Editing a minibinder against an SMI1/KNR4 family protein

The target was an SMI1/KNR4 family protein.

Target sequence: MTSTDGREFPAALAAALVVPFDYDDGDGVDFEPFRAFLAAEDTTDWFRAWTGNPQLTGDAFRVFGQNGAGGYAAFWLVRPGRPLADQPVVVLGSEGETGVVARSLGDLLWLLAGGFGPWEAATDSEPDWTPRPNEAFAAVARKFAPGQELSASEVIAQAAREFPDVDDTIMGTSSGNAEGPAPGTKHGAGPSLLGGCQGRRTTAGECSRPAGPSGPA

Starting binder: MRYRIFFRRNGEVEEVNAALLFGSNVLTPEEAVEILIELRRETGRNIRLALFAAAYRAGESAEDALATFQEGNERRERRGRPSLIWIEEV

Predicted starting complex, target first:
Amino acid sequence: MTSTDGREFPAALAAALVVPFDYDDGDGVDFEPFRAFLAAEDTTDWFRAWTGNPQLTGDAFRVFGQNGAGGYAAFWLVRPGRPLADQPVVVLGSEGETGVVARSLGDLLWLLAGGFGPWEAATDSEPDWTPRPNEAFAAVARKFAPGQELSASEVIAQAAREFPDVDDTIMGTSSGNAEGPAPGTKHGAGPSLLGGCQGRRTTAGECSRPAGPSGPA
Amino acid sequence: MRYRIFFRRNGEVEEVNAALLFGSNVLTPEEAVEILIELRRETGRNIRLALFAAAYRAGESAEDALATFQEGNERRERRGRPSLIWIEEV
Repeated sequence: MTSTDGREFPAALAAALVVPFDYDDGDGVDFEPFRAFLAAEDTTDWFRAWTGNPQLTGDAFRVFGQNGAGGYAAFWLVRPGRPLADQPVVVLGSEGETGVVARSLGDLLWLLAGGFGPWEAATDSEPDWTPRPNEAFAAVARKFAPGQELSASEVIAQAAREFPDVDDTIMGTSSGNAEGPAPGTKHGAGPSLLGGCQGRRTTAGECSRPAGPSGPA
Repeated sequence: MRYRIFFRRNGEVEEVNAALLFGSNVLTPEEAVEILIELRRETGRNIRLALFAAAYRAGESAEDALATFQEGNERRERRGRPSLIWIEEV
């Protein structure tokens, strides 16, 4: 029995995630690892809240940590039948961003060794941020991913090239709830702000409210 | 502690118009919480508002929940991701 609920990290990931991640007032890495993969029910709840679609599950994701803004980093089980270590690592950003930052667990280890966390790999940080190569992560990467060394820049570039359509794929999965009628998802409708037209629709006035708006969560 | 709430739409920064509800766009902590909870119904793919609402329901004070929300804004900005909804202390 290797785990009570299948949430235990593989050895390489566990070794990496016990190394401290130091935010250092923004000069370091913005990442807070979990102690185990997020439970399946909690992953599904988060994914439903994130997409606004209660028909979806989070079963394609094995979440292992978060950043300070509340985004998740996860293995994305996009390669059917392949072990978790061969699955890419994705960030699911707190305001809807997506990005694949590593093609595999081994590539993730070398990314960390190069001084990048998942969010630093997925975004352009402020101009005064520079990566700080990390020998503790490099030791883990040499132990568990020997012969797979890439610079952090190469890890990031190869992940982006292999998965250029991650958002469309995830959104296709999110909107691929084909059994229900096509919901009245409003394209281009930005958030209605309290002083906007939608605000006038919520007063006792002329505008009718859309029937039962199904906003996120 | 008083707050103003802003949003970004089509690249433009606008202020949430809370004056119709509270008589001012300069809000107490509890008024700011109420606005942020209401905005959750109007935004898609924004987990920050969902997490904010959950923290407040779990018993965090309005000021503590708002401080956590502000930290998330700061972390996004630091990593080149401008916030779509944020608060500013007045």

Every structure and binding outcome here was predicted by computer, and none was measured.

The first mutant changed the binder's Phe7 to Lys, Arg48 to Thr and Arg78 to Gln. Phe7, in strand 1, had grazed the target's Leu193. Arg48, in helix 2, and Arg78, in helix 3, had formed salt bridges with the target's Glu95 and Asp27, respectively. The mutant ranked worse, with no reliable pose. Removing positive charges from an acidic surface may have hurt.

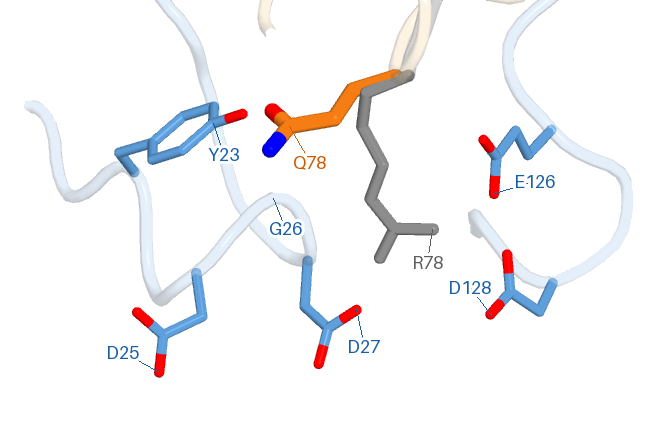
Arg78 to Gln near the target's Gly26, Asp27 and Glu126, with the old side chain gray, the new one orange and target residues blue. These views use one predicted model apiece and draw its polar contacts as dashes; only those that persist from model to model count as bonds in the text.

Next came Asn46 to His, in the loop before helix 2, where Asn46 had hydrogen-bonded to the target's Glu95. Predicted affinity fell. The complex could not be modelled confidently, leaving the cause unclear.

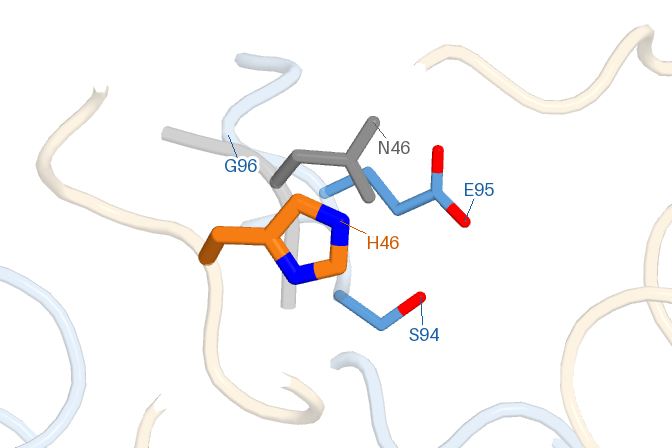
Asn46 to His beside the target's Ser94, Glu95 and Gly96.

Asn46 to His was then combined with Glu14 to Arg in strand 2 and Phe52 to Leu in helix 2, neither position having had a steady target contact. This mutant ranked better and became the parent sequence, the basis for further edits and comparisons. His46 lay against the target's Glu95, Arg14 brushed Cys197 and Cys207, and the pose shifted. Since histidine alone had ranked worse, the gain apparently needed one or both companion edits.

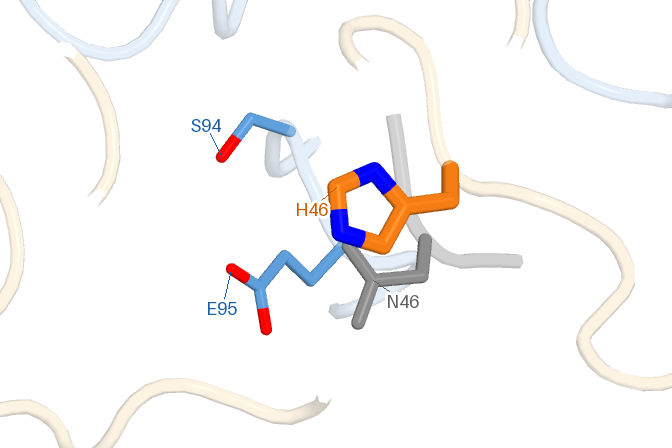
Asn46 to His beside the target's Ser94 and Glu95.

The next edits were Glu42 to His, Arg79 to Ser and Ser83 to Asp. Glu42, in helix 1, had hydrogen-bonded to the target's Ser192 and the backbone of Leu193 and Leu194. Arg79, in helix 3, had paired with the target's Glu120, and loop residue Ser83 had grazed Glu95. The mutant ranked far worse and lacked a dependable pose. Lost polar contacts, or a new acid near Glu95, could have been responsible.

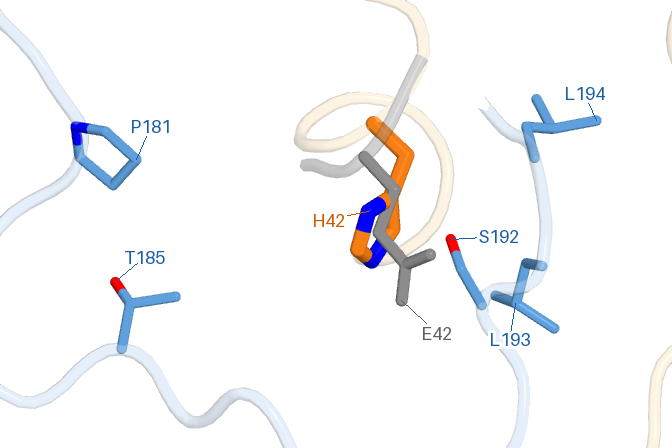
Glu42 to His near the target's Ser192, Leu193 and Leu194.

Another mutant combined Phe7 to Ile, Glu42 to Asp and Arg45 to Val. Phe7 and Glu42 had both rested on the target's Leu194, while loop residue Arg45 had lain against Trp50 and formed a salt bridge with Asp167. Predicted affinity fell sharply, and no trustworthy pose emerged. Aspartate has less reach than glutamate, and valine cannot form a salt bridge, so either might have contributed.

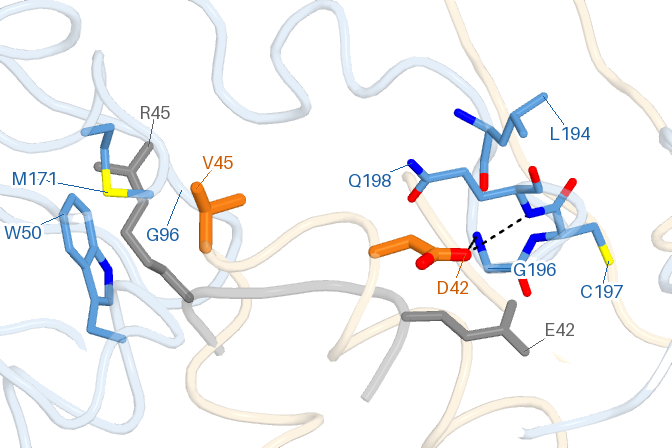
Arg45 to Val and Glu42 to Asp, with the target's Trp50, Gly96, Met171 and Leu194.

Glu42 to Lys, by itself, replaced the side chain bonded to the target's 192–194 loop. It gave a poorer predicted binder. Lys42 only skimmed that loop, and the pose moved. A carboxylate can accept hydrogen bonds from backbone amides and lysine cannot, which probably mattered here.

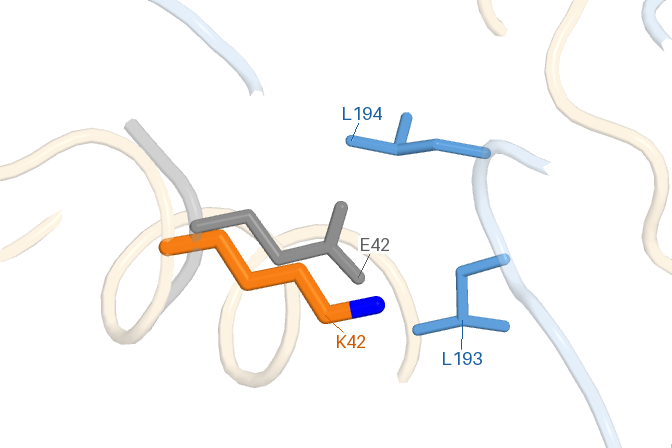
Glu42 to Lys beside the target's Leu193 and Leu194.

Then came Arg40 to Trp in helix 1, Asn73 to Ser in helix 3 and Gly80 to Arg just beyond it. Arg40 had hydrogen-bonded to the backbone of the target's Ala49, while Asn73 and Gly80 had grazed Glu95 and Glu126, respectively. The mutant underperformed badly in silico. Arg80 gained a salt bridge with the target's Asp27, but Trp40 and Ser73 made no steady contact. The new bridge apparently could not offset the losses in a shifted pose.

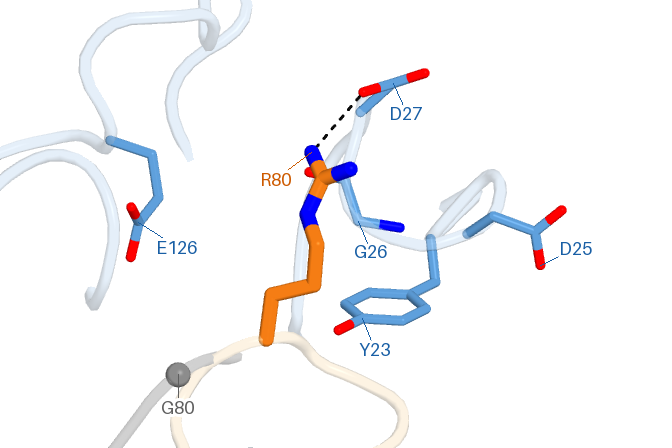
Gly80 to Arg near the target's Gly26, Asp27 and Glu126.

Arg79 to Lys altered a residue that had bonded to the backbone of the target's Gly26 and Gly28 and paired with Glu120. Predicted affinity rose, making this the parent sequence. Lys79 kept those interactions and also packed against the target's Asp30. The slimmer side chain may have fitted more easily, although the whole pose shifted too.

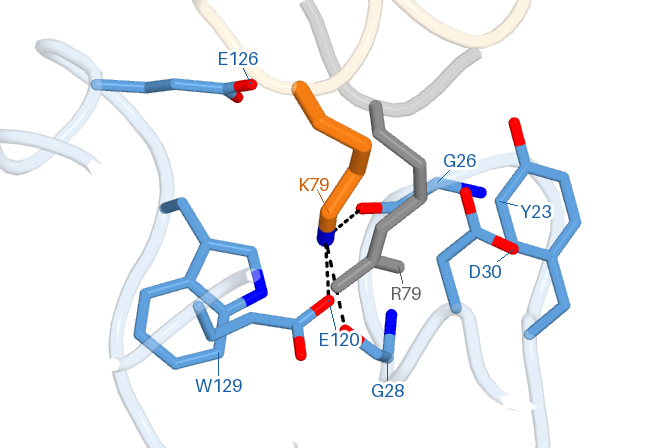
Arg79 to Lys among the target's Gly26, Gly28, Asp30 and Glu120.

The following mutant carried Arg8 to Met in strand 1, His46 to Leu and Arg48 to Lys. Arg8 had no steady contact. His46 and Arg48 had both bonded to the target's Glu95, and Arg48 also to the backbone of Ala69. It was a much poorer predicted binder. Leu46 lost its hydrogen bond, and Lys48 kept the salt bridge but lost Ala69, suggesting that charge alone was insufficient here.

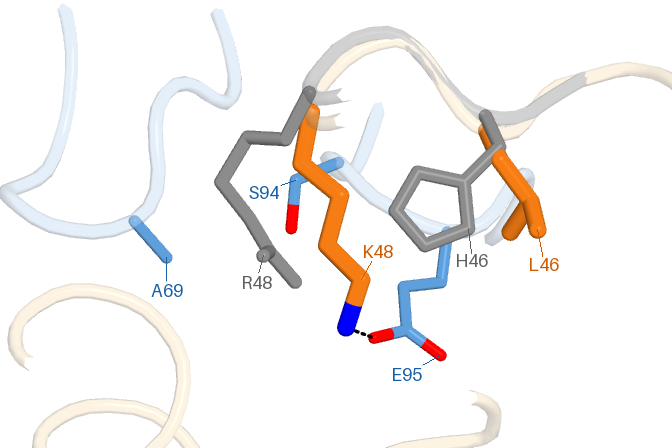
Arg48 to Lys and His46 to Leu near the target's Ala69, Ser94 and Glu95.

Glu88 to Ser, in strand 3, changed a residue in faint contact with the target's Pro210. The mutant ranked about the same and was not kept. Ser88 made no steady contact, so that peripheral touch probably contributed little.

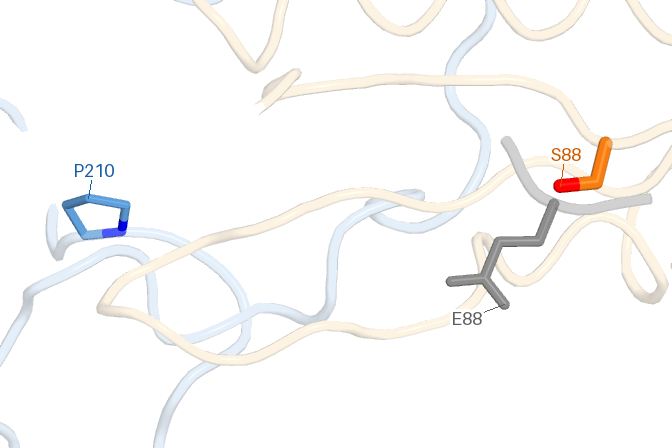
Glu88 to Ser near the target's Pro210.

Next were Arg14 to Tyr, Arg41 to His in helix 1 and Arg81 to Met in the loop after helix 3. Arg14 had bonded to the backbone of the target's Cys197, Arg41 had grazed Ala178 and Gly180, and Arg81 had bonded to Glu97 and Thr123. The mutant ranked far worse. Tyr14 packed on the target's Gly199 and Arg200, His41 brushed Thr185 and His187, and Met81 lay on Trp119 and Thr123. Polar bonds gave way to packing, but no single cause could be separated.

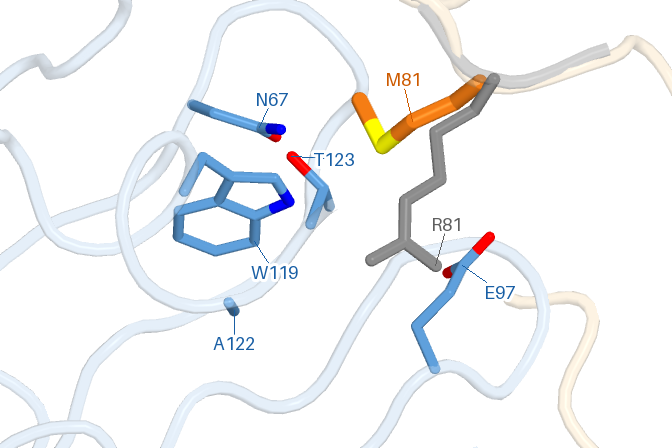
Arg81 to Met near the target's Glu97, Trp119 and Thr123.

Glu12 to Pro in strand 2 came with Thr43 to Gln, just after helix 1, and Arg48 to His. Glu12 had no steady contact, Thr43 had grazed the target's Ala178 and Leu194, and Arg48 had bonded to Ala69 and Glu95. Predicted affinity dropped steeply. Gln43 reached the backbone of Glu95, but His48 retained only the Ala69 bond. The missing salt bridge may have hurt, as may a proline within a strand.

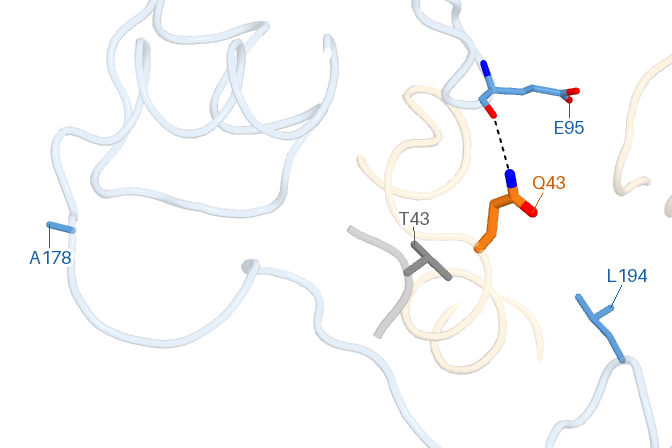
Thr43 to Gln with the target's Glu95, Ala178 and Leu194.

Two reversions, His46 to Asn and Lys79 to Arg, accompanied Arg76 to Ala in helix 3. His46 had bonded to the target's Glu95, Lys79 to Glu120, and Arg76 had formed salt bridges with Glu95 and Glu97. The mutant underperformed heavily in silico. Asn46 kept its bond and Arg79 paired with the target's Asp30, but Ala76 merely grazed Ala69. Losing the Arg76 bridges was a plausible cause, though the reversions confounded it.

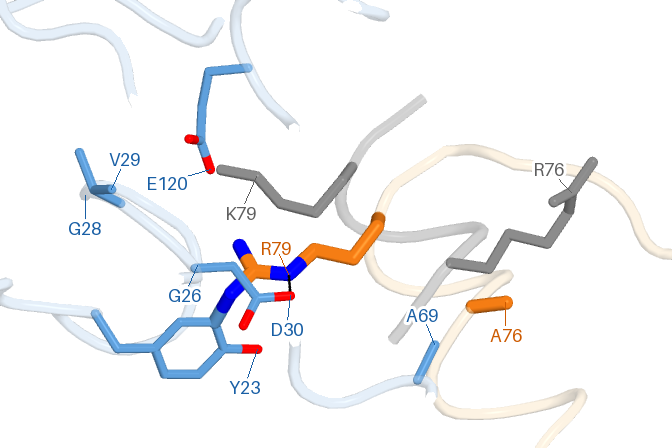
Lys79 to Arg and Arg76 to Ala, with the target's Tyr23, Asp30, Ala69 and Glu120.

Arg81 to Glu reversed the charge of a residue bonded to the target's Glu97 and Thr123. This mutant outperformed the parent sequence in silico and replaced it. Glu81 still packed on Thr123 but sat near the like charge of Glu97, which did not explain the gain. The benefit may have been indirect, since His46 gained a backbone hydrogen bond with the target's Trp50, and Arg76 gained contacts with Ala69 and Ser94.

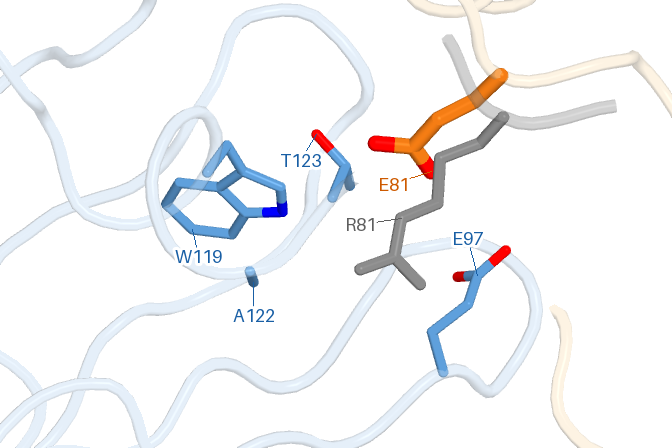
Arg81 to Glu near the target's Glu97, Trp119 and Thr123.

Then came Leu21 to Met in a loop, with Arg48 to Val and Ala54 to Ile in helix 2. Leu21 had grazed the target's Leu193, Arg48 had bonded to Ala69 and Glu95, and Ala54 had no steady contact. The result ranked far worse. Met21 and Ile54 made no steady contact, and Val48 only brushed Ala69 and Ser94. A short, nonpolar side chain probably suited this acidic site poorly.

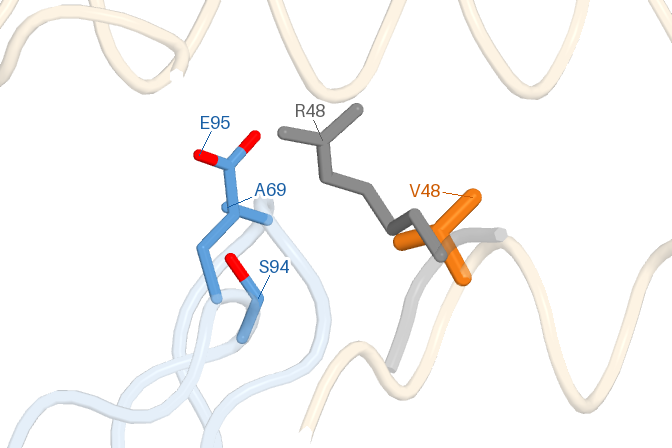
Arg48 to Val near the target's Ala69, Ser94 and Glu95.

The next mutant combined Arg14 to Glu, Arg41 to Gln and Lys79 to Asp. Arg14 by now had no steady contact, the backbone of Arg41 had bonded to the target's His187, and Lys79 had engaged Gly26, Gly28, Asp30 and Glu120. It was a better predicted binder and became the parent sequence. In a shifted pose, Glu14 and Gln41 made no steady contact, while Asp79 hydrogen-bonded to the target's Tyr23 despite the nearby charge of Asp30. That bond may have helped, but no edit was isolated.

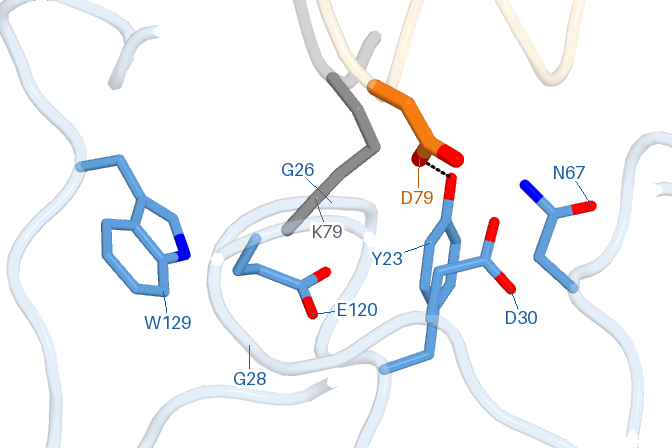
Lys79 to Asp among the target's Tyr23, Gly26, Asp30 and Glu120.

Arg45 to Tyr replaced a residue that had touched the target's Trp50 and Thr51 and bonded to Gly96 and Asp167. Predicted affinity fell. Tyr45 made backbone bonds and packed on Trp50, Thr51 and Met171, but the Asp167 salt bridge vanished. Aromatic packing apparently could not replace the positive charge.

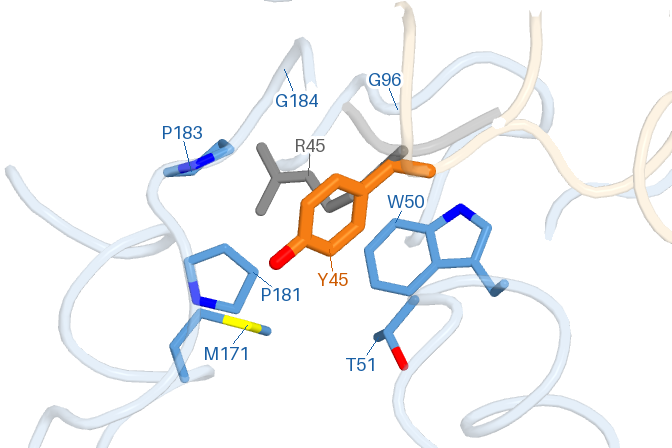
Arg45 to Tyr near the target's Trp50, Thr51, Gly96 and Met171.

Another mutant carried Glu38 to Asp in helix 1, Arg45 to Glu and Leu84 to Met in a loop. Glu38 had packed on the target's Leu193, Arg45 had paired with Asp167, and the backbone of Leu84 had bonded to Glu95. It ranked far worse, without a credible pose. Repulsion between Glu45 and Asp167 was one possible reason.

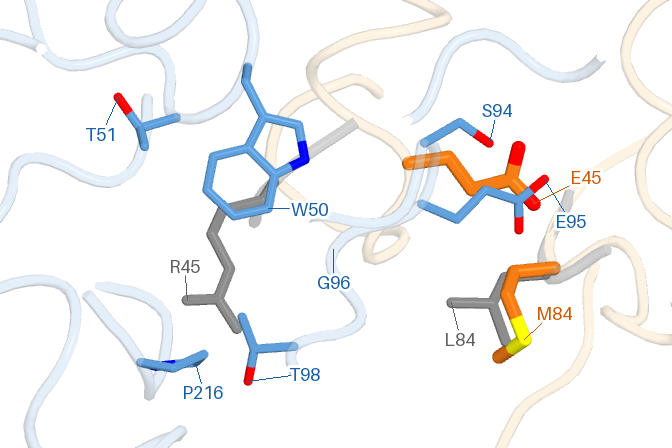
Arg45 to Glu and Leu84 to Met, with the target's Trp50, Glu95 and Gly96.

The best design overall carried Arg41 to Gln, Asn46 to His, Phe52 to Leu, Arg79 to Asp and Arg81 to Glu. It ranked far better than the start and had a confidently predicted interface.

Final binder: MRYRIFFRRNGEVEEVNAALLFGSNVLTPEEAVEILIELRQETGRHIRLALLAAAYRAGESAEDALATFQEGNERRERDGEPSLIWIEEV

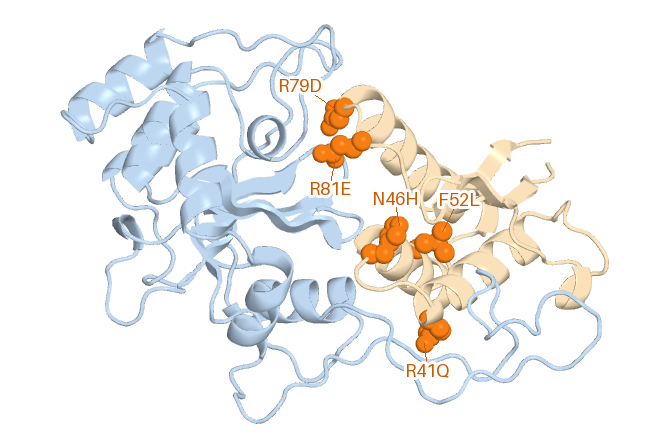
The final complex, with the target pale blue, the binder pale orange and side chains differing from the start as orange spheres.

For this target, the predictions favored glutamate at binder position 42, bonding to the target's 192–194 loop, with Phe7, Ile35 and Leu39 packing on that loop's leucines. They favored arginine at 45, lying on the target's Trp50 and reaching Asp167. Single edits supported both choices. Binder Ile47, never varied, supplied hydrophobic packing against the target's Trp46, Ala49 and Trp50. Arginines at 48 and 76 engaged the target's Glu95, with Arg76 also reaching Glu97, and every mutant replacing either ranked lower, though always alongside other edits.

The predictions argued against shortening those charged side chains or removing their charge, and against assuming that this acidic target wants positive residues everywhere. Glutamate was favored at binder position 81, and aspartate at 79 and histidine at 46 were favored in combination with other edits.